Substitutions in a minibinder against bacterial uridine kinase

The target is a bacterial uridine kinase: PDRGRTLLAVDGVDGSGKTTFAEELAGVLSRPAVVIHLDRFLNPRAIRYRRGRTSPEGFWLDSYDYAAIVGDVLEPISREGSGWYREACHDLATDSALDLPPVRAPGDAVVIVEGLFLHRDELVSFWDSSIFLDVPFSETARRMARRDGSNPDPEHESMGRY

The starting minibinder is: LEATREGNFTLYRIRLDADDDDEEAAKEQRKLAIEFAKELLKFLNKRYDEDLTEEEREEQDRQLERFQKSFAKAFSSVEFRRRRR

Here is the predicted structure of the unmutated complex.
Amino acid sequence: PDRGRTLLAVDGVDGSGKTTFAEELAGVLSRPAVVIHLDRFLNPRAIRYRRGRTSPEGFWLDSYDYAAIVGDVLEPISREGSGWYREACHDLATDSALDLPPVRAPGDAVVIVEGLFLHRDELVSFWDSSIFLDVPFSETARRMARRDGSNPDPEHESMGRY
Amino acid sequence: LEATREGNFTLYRIRLDADDDDEEAAKEQRKLAIEFAKELLKFLNKRYDEDLTEEEREEQDRQLERFQKSFAKAFSSVEFRRRRR
């Protein structure tokens, strides 16, 4: 009965609904579900914007702490891993590092990882499958305009500024 | 719904282009996308069953492909109805 954990990537730009999709999916599964949000692994602003606030290269290279994503989450939560992973390394609201204790993913869990750039070489080998939510740019811009100011990071607007 | 082979896994691109002003169409698209993902996960779970023979795994892959094509038609039907209205 030990099929191990299944890792599903859910990719899409900000405003695509990937967070809602991941949480709704988790809520309808019969297996235990773990949702991982990559915006909890953003680099501090000083690092994220070191190439400028609108740099495409900066957005691709500097947004996330990929070493933490791999070492603290994906390796531990994969089929060969211990199951002990960290839920976040960065608090976006305070722009501060987090040192959370590890938590245990059930051995039969579905792990849904939602974020951007999930097909990077550093990450791509972890997925059992991947879903990309393809939303037209005009619709993503409208969705972002209707969201209140609860998102303190202007980086989610950078897709339209590059 | 489009599928592309990416090395050892399949990437599924799901187009969610219903207008937010048409909440019913948007909810229907998201519901179909959720149902697809739910069934995909069932196929993946069976695919990694250590008791399966290689032939059985290949049959699971073929079943997934047929399922994917059926869902692609359902997705197109929703998109078509929305555009005609």

All structures and binding effects here come from computation, not from measurement.

The first mutant carries D20E on the binder: predicted binding is flat against the template, meaning the best design so far. In this loop, either acid forms a salt bridge with target R146 while lying near the like charge of target E139. The longer side chain leaves that mix of attraction and repulsion in place, and D20 stays.

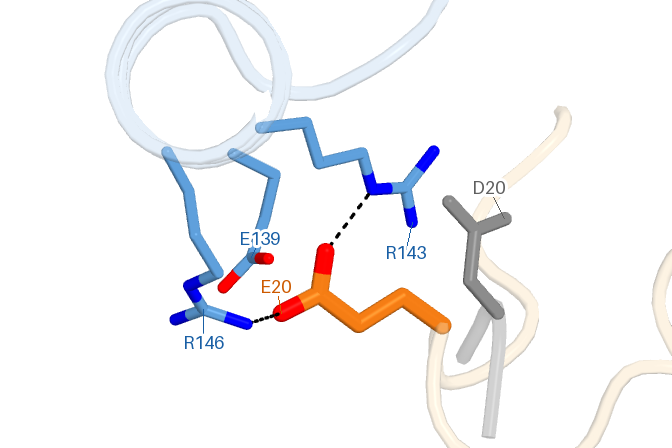
Binder D20E beside target E139, R143 and R146, with the old side chain gray, the new one orange and target residues blue. These views use one predicted model apiece and draw its polar contacts as dashes; only those that persist from model to model count as bonds in the text.

Following L11I, in the binder's second strand, predicted affinity is maintained. Leucine rests against target S130, and isoleucine also reaches target H119, while binder F9 and Y48 lose their packing against target D128. Exchanging these similar hydrophobic residues seems to offer no net gain, so the template is unchanged.

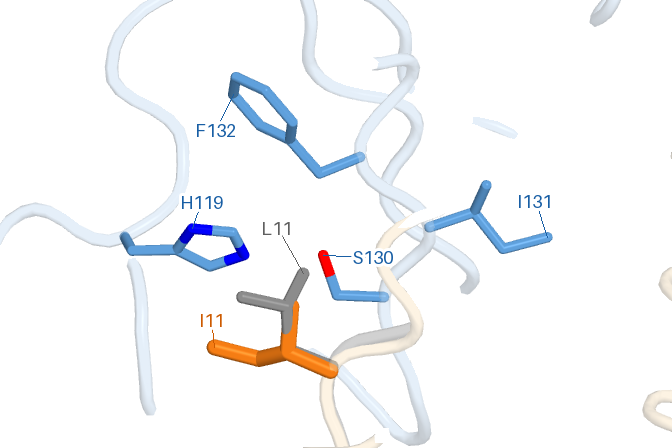
Binder L11I with target H119, S130, I131 and F132.

If L11H were made instead, binding would probably improve. Histidine hydrogen-bonds to target S130, which leucine only leans on, and binder Y12 and F36 gain contact with target I131. A polar partner plausibly suits the serine better than either aliphatic side chain does. This mutant becomes the template.

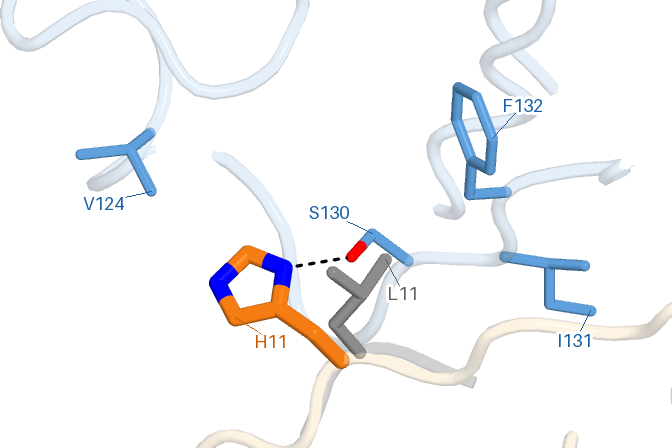
Binder L11H with target V124, S130, I131 and F132.

The predicted effect of D19T with Y48Q is positive. In the binder loop, threonine removes a negative charge near target E139 and settles against that residue. On the binder's first helix, glutamine trades tyrosine's hydrogen bond to target D128 for bonds to target T6 and the backbone of G4 and R5. Either reduced repulsion or the new bonding could account for the gain, and both substitutions are kept.

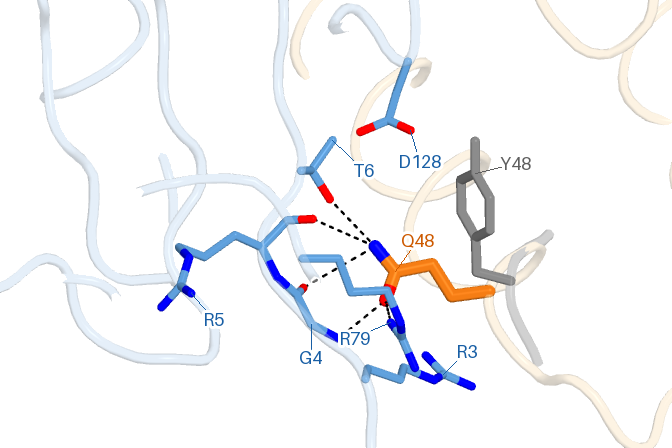
Binder Y48Q with target R3, G4, R5, T6, R79 and D128.

With T10L, R13W and I34R, the binder is expected to bind just as tightly. Strand position 10 keeps its backbone hydrogen bond to target S129, and W13 replaces a salt bridge to target D134 with a hydrogen bond. On the helix, R34 gains a salt bridge to target E24 but leaves target F21. These trades may cancel, and none is adopted.

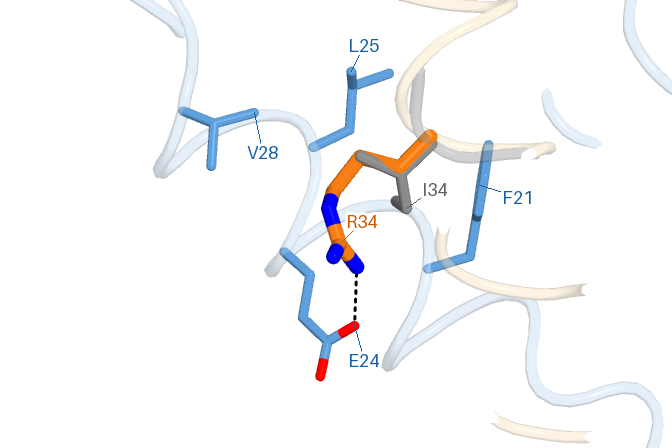
Binder I34R with target F21, E24, L25 and V28.

D49N on the binder sends predicted binding down relative to the template. This loop aspartate has no stable partner, and asparagine only grazes target R3, G4 and R79. The cost may be indirect, since neighboring Q48 loses its bonds to the backbone of target G4 and R5 and bonds to target D128 instead. D49 stays.

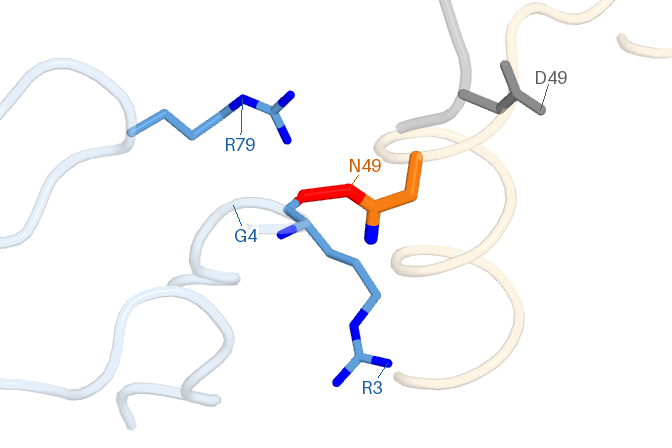
Binder D49N with target R3, G4 and R79.

Following F9M, T10I and E50P, computed affinity increases over the template. In the strand, M9 nestles against target W127, which phenylalanine only brushes, and I10 preserves the backbone bond to target S129. In the loop, P50 has no lasting contact, where glutamate skims target R79, but nearby Q48 and D49 gain contacts with target R3. A better fit at position 9 or a stiffer loop could contribute, though the effects cannot be separated. All three enter the template.

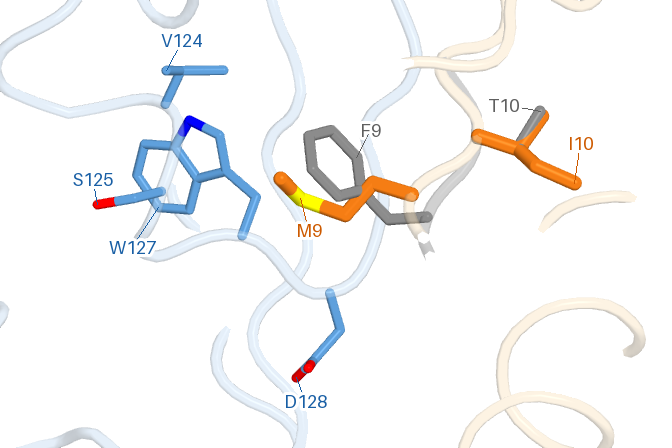
Binder F9M and T10I with target V124, S125, W127 and D128.

If D20E were made on this template, binding would probably be unaffected. Glutamate gains a salt bridge to target R146 but, like aspartate, lies close to target E139. The lingering repulsion may limit what the bridge is worth, and the substitution is dropped.

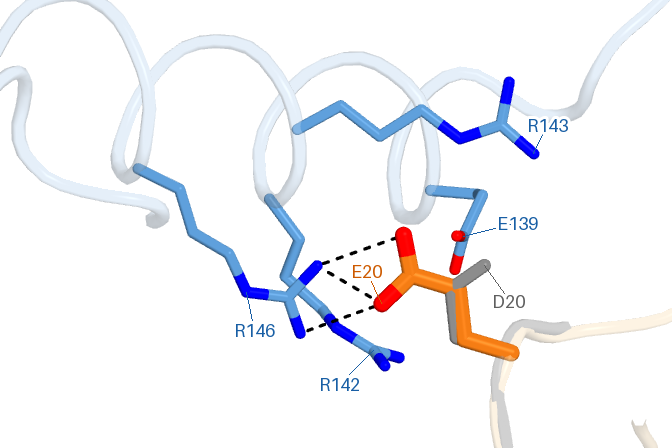
Binder D20E with target E139, R142, R143 and R146.

The modelled effect of I10T with I14P is strongly negative. Binder I14 lies against target I131 and pairs its backbone with target F132 and D134, as neighboring strands do in a sheet. In the mutant these contacts disappear, position 10 loses its bond to target S129, and the binder shifts on the target. Proline lacks an amide hydrogen and fits strands poorly, so it is the likelier cause, especially as earlier templates tolerate T10. Neither is kept.

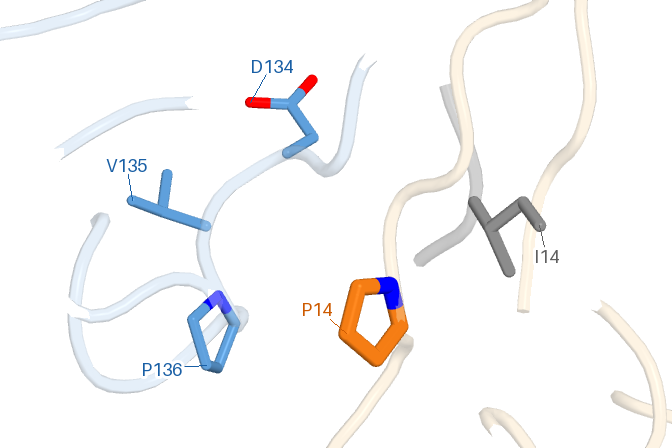
Binder I14P with target D134, V135 and P136, the old binder overlaid on the new pose.

With Y12V and I14Q, the binder is expected to bind far less tightly. Along the strand, V12 loses the backbone pairing with target S130, while Q14 loses the pairing with target F132 and the packing against I131. Binder L16 and F36 also come away from target L133 and I131, respectively. Even without a proline, side chains appear to affect how well the backbones pair, although neither substitution is tested alone. The template stands.

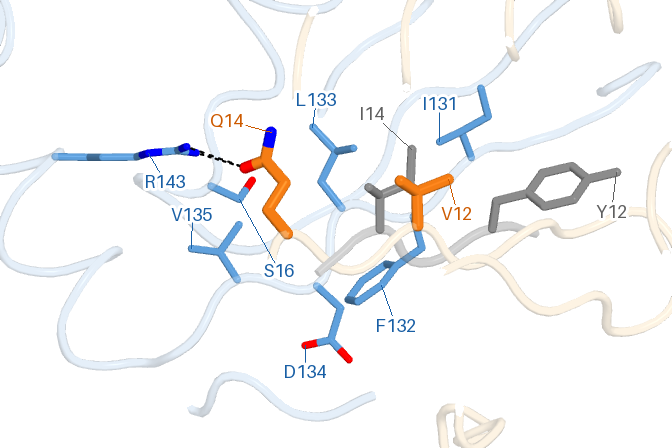
Binder Y12V and I14Q with target I131, F132, L133 and D134, the old binder overlaid on the new pose.

N45R on the binder helix leaves predicted binding level with the template. Asparagine makes a backbone hydrogen bond with target R3 and touches target R31. Arginine bonds to the backbone of target G4 instead, but brings positive charge near R31, and binder Q48 loses bonds to target R3 and R79. Gains and losses seem to balance, and N45 stays.

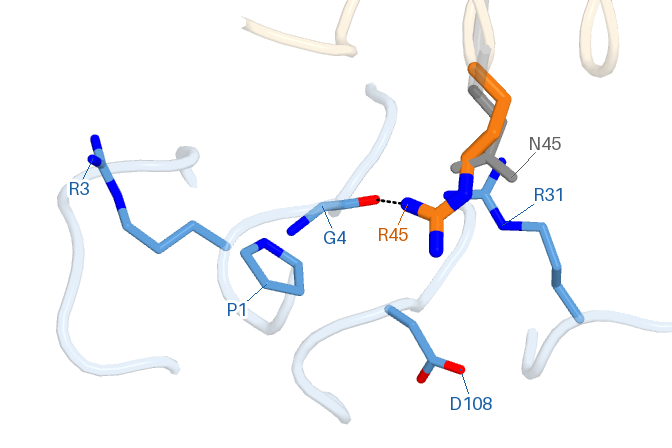
Binder N45R with target R3, G4, R31 and D108.

Following E39K, modelled affinity holds steady. Neither side chain at this helix position has a stable contact with the target, which probably explains why even a charge reversal makes little difference. The template keeps E39.

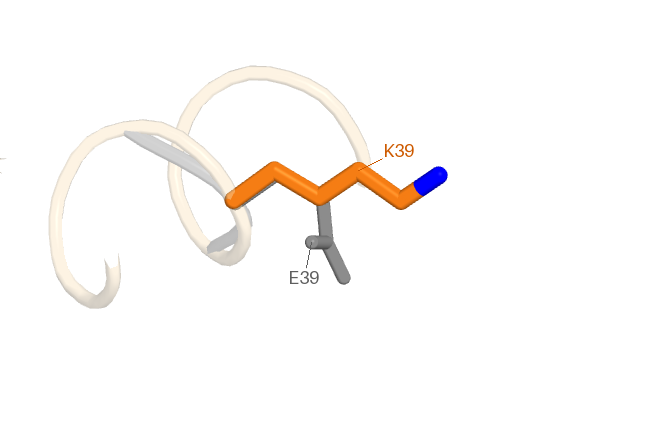
Binder E39K, with no target residue near enough to draw.

If R15K, D20E and N45R were combined, binding would probably stay the same. At strand position 15, lysine gives up arginine's salt bridge to target D134, while E20 gains one to target R146. R45 again bonds to the backbone of target G4, now near the positive charges of both R3 and R31. The mutant appears to rearrange charge interactions without improving them overall, and it is set aside.

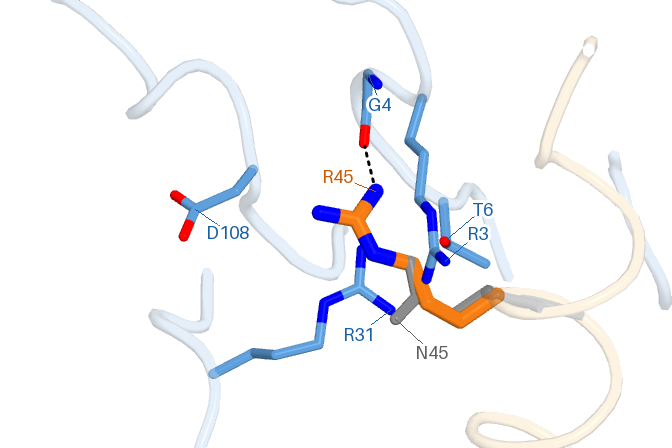
Binder N45R with target R3, G4, T6, R31 and D108.

The computed effect of R15V with L41D is negative. V15 still touches target D134 but cannot form a salt bridge. On the helix, L41 sits in a hydrophobic patch of target L8, L25, L29 and V110, and aspartate loses L8 and L25 while pairing with target R31. Placing a charge among nonpolar groups probably costs more than that pairing returns, though R15V may share the blame. Both are discarded.

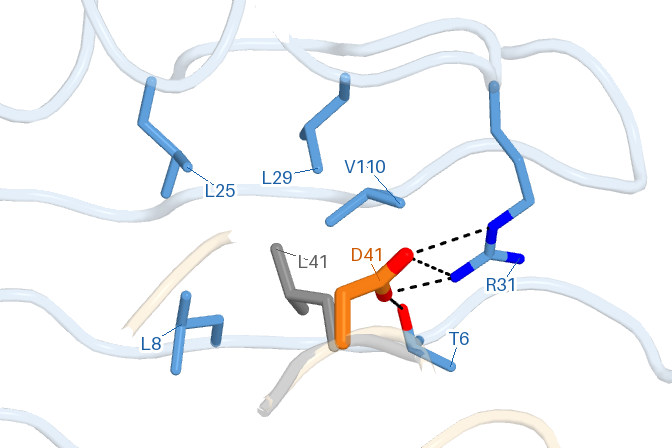
Binder L41D with target L8, L25, L29, R31 and V110.

With D20E, K38A and N45R, the binder is expected to bind about as tightly as the template. E20 again reaches target R146, and R45 again bonds to target G4 while sitting near R31. On the helix, alanine gives up lysine's packing against target V28, suggesting that this contact is minor or is compensated here. Nothing is carried forward.

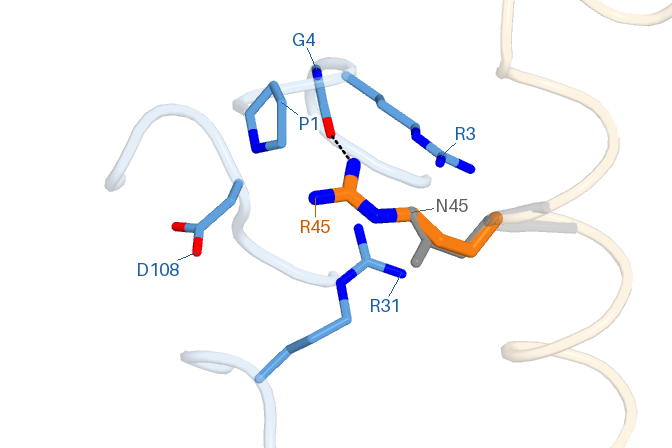
Binder N45R with target P1, R3, G4, R31 and D108.

D49N on the current binder: predicted binding is flat against the template. Aspartate now forms a salt bridge with target R3, and asparagine loses it while staying in contact. Unlike in the earlier D49N mutant, binder Q48 keeps its hydrogen bonds, which may explain why the same substitution fares differently on this template. D49 is retained.

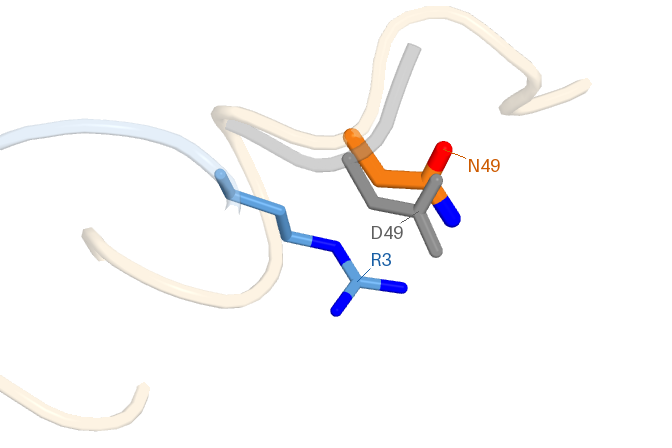
Binder D49N with target R3.

Following M9F, L16V and K46Y, predicted affinity decreases. F9 touches target D128 as well as W127, loop residue V16 keeps leucine's contacts with target L133 and D134, and helix position 46 only skims target R3 either way. These direct contacts do not explain the drop. Elsewhere, binder D17 leaves target P136 and binder A37 leaves target F21, perhaps reflecting a looser fit. The mutant is not adopted.

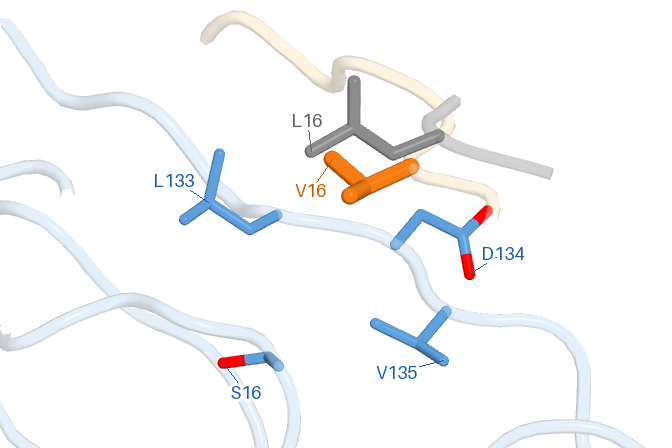
Binder L16V with target S16, L133, D134 and V135.

If A33K, N45D and D49N were made, binding would probably be compromised. On the helix, K33 touches target F21 as alanine does, and D45 exchanges a backbone hydrogen bond for salt bridges with target R3 and R31. Meanwhile N49 loses hold of target R3, and binder Q48 loses its bond to target R79. The new charge pairs apparently fail to cover the losses, though no single substitution can be blamed, and the template is kept.

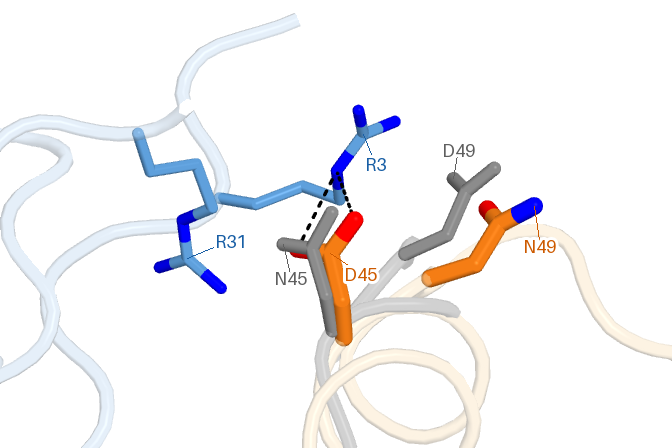
Binder N45D and D49N with target R3 and R31.

The best design carries F9M, T10I, L11H, D19T, Y48Q and E50P, and is predicted to bind far better than the start, with a confidently modelled interface. Its sequence is: LEATREGNMIHYRIRLDATDDDEEAAKEQRKLAIEFAKELLKFLNKRQDPDLTEEEREEQDRQLERFQKSFAKAFSSVEFRRRRR

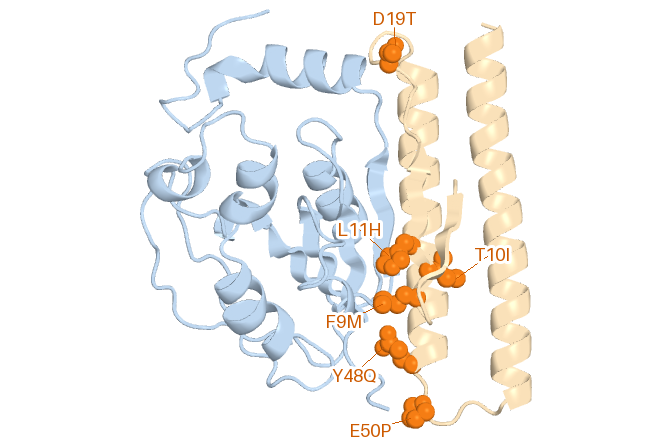
The whole final complex, with the target pale blue, the binder pale orange and side chains that differ from the start as orange spheres.

The predictions favor a binder whose backbone, from positions 10 to 16, pairs along target S129 to D134. They favor keeping Y12 and I14 against target I131, and placing a hydrogen-bonding histidine at position 11 beside target S130, the only gain traced to a single substitution. Binder R13 and R15 complement target D134, though each can be replaced in a mutant with no net predicted loss. On the helix, they favor nonpolar side chains facing the target's hydrophobic patch, notably L41.

At the edges, the favored combinations put methionine at binder position 9 against target W127, a neutral residue at 19 near target E139, and glutamine at 48 to bond with target T6 and the loop before it. The predictions argue against proline or glutamine at 14 and an acid at 41, although each is seen only alongside another substitution. Extra salt bridges around the rim bring no predicted gain in these mutants, so preserving strand pairing and hydrophobic packing comes first.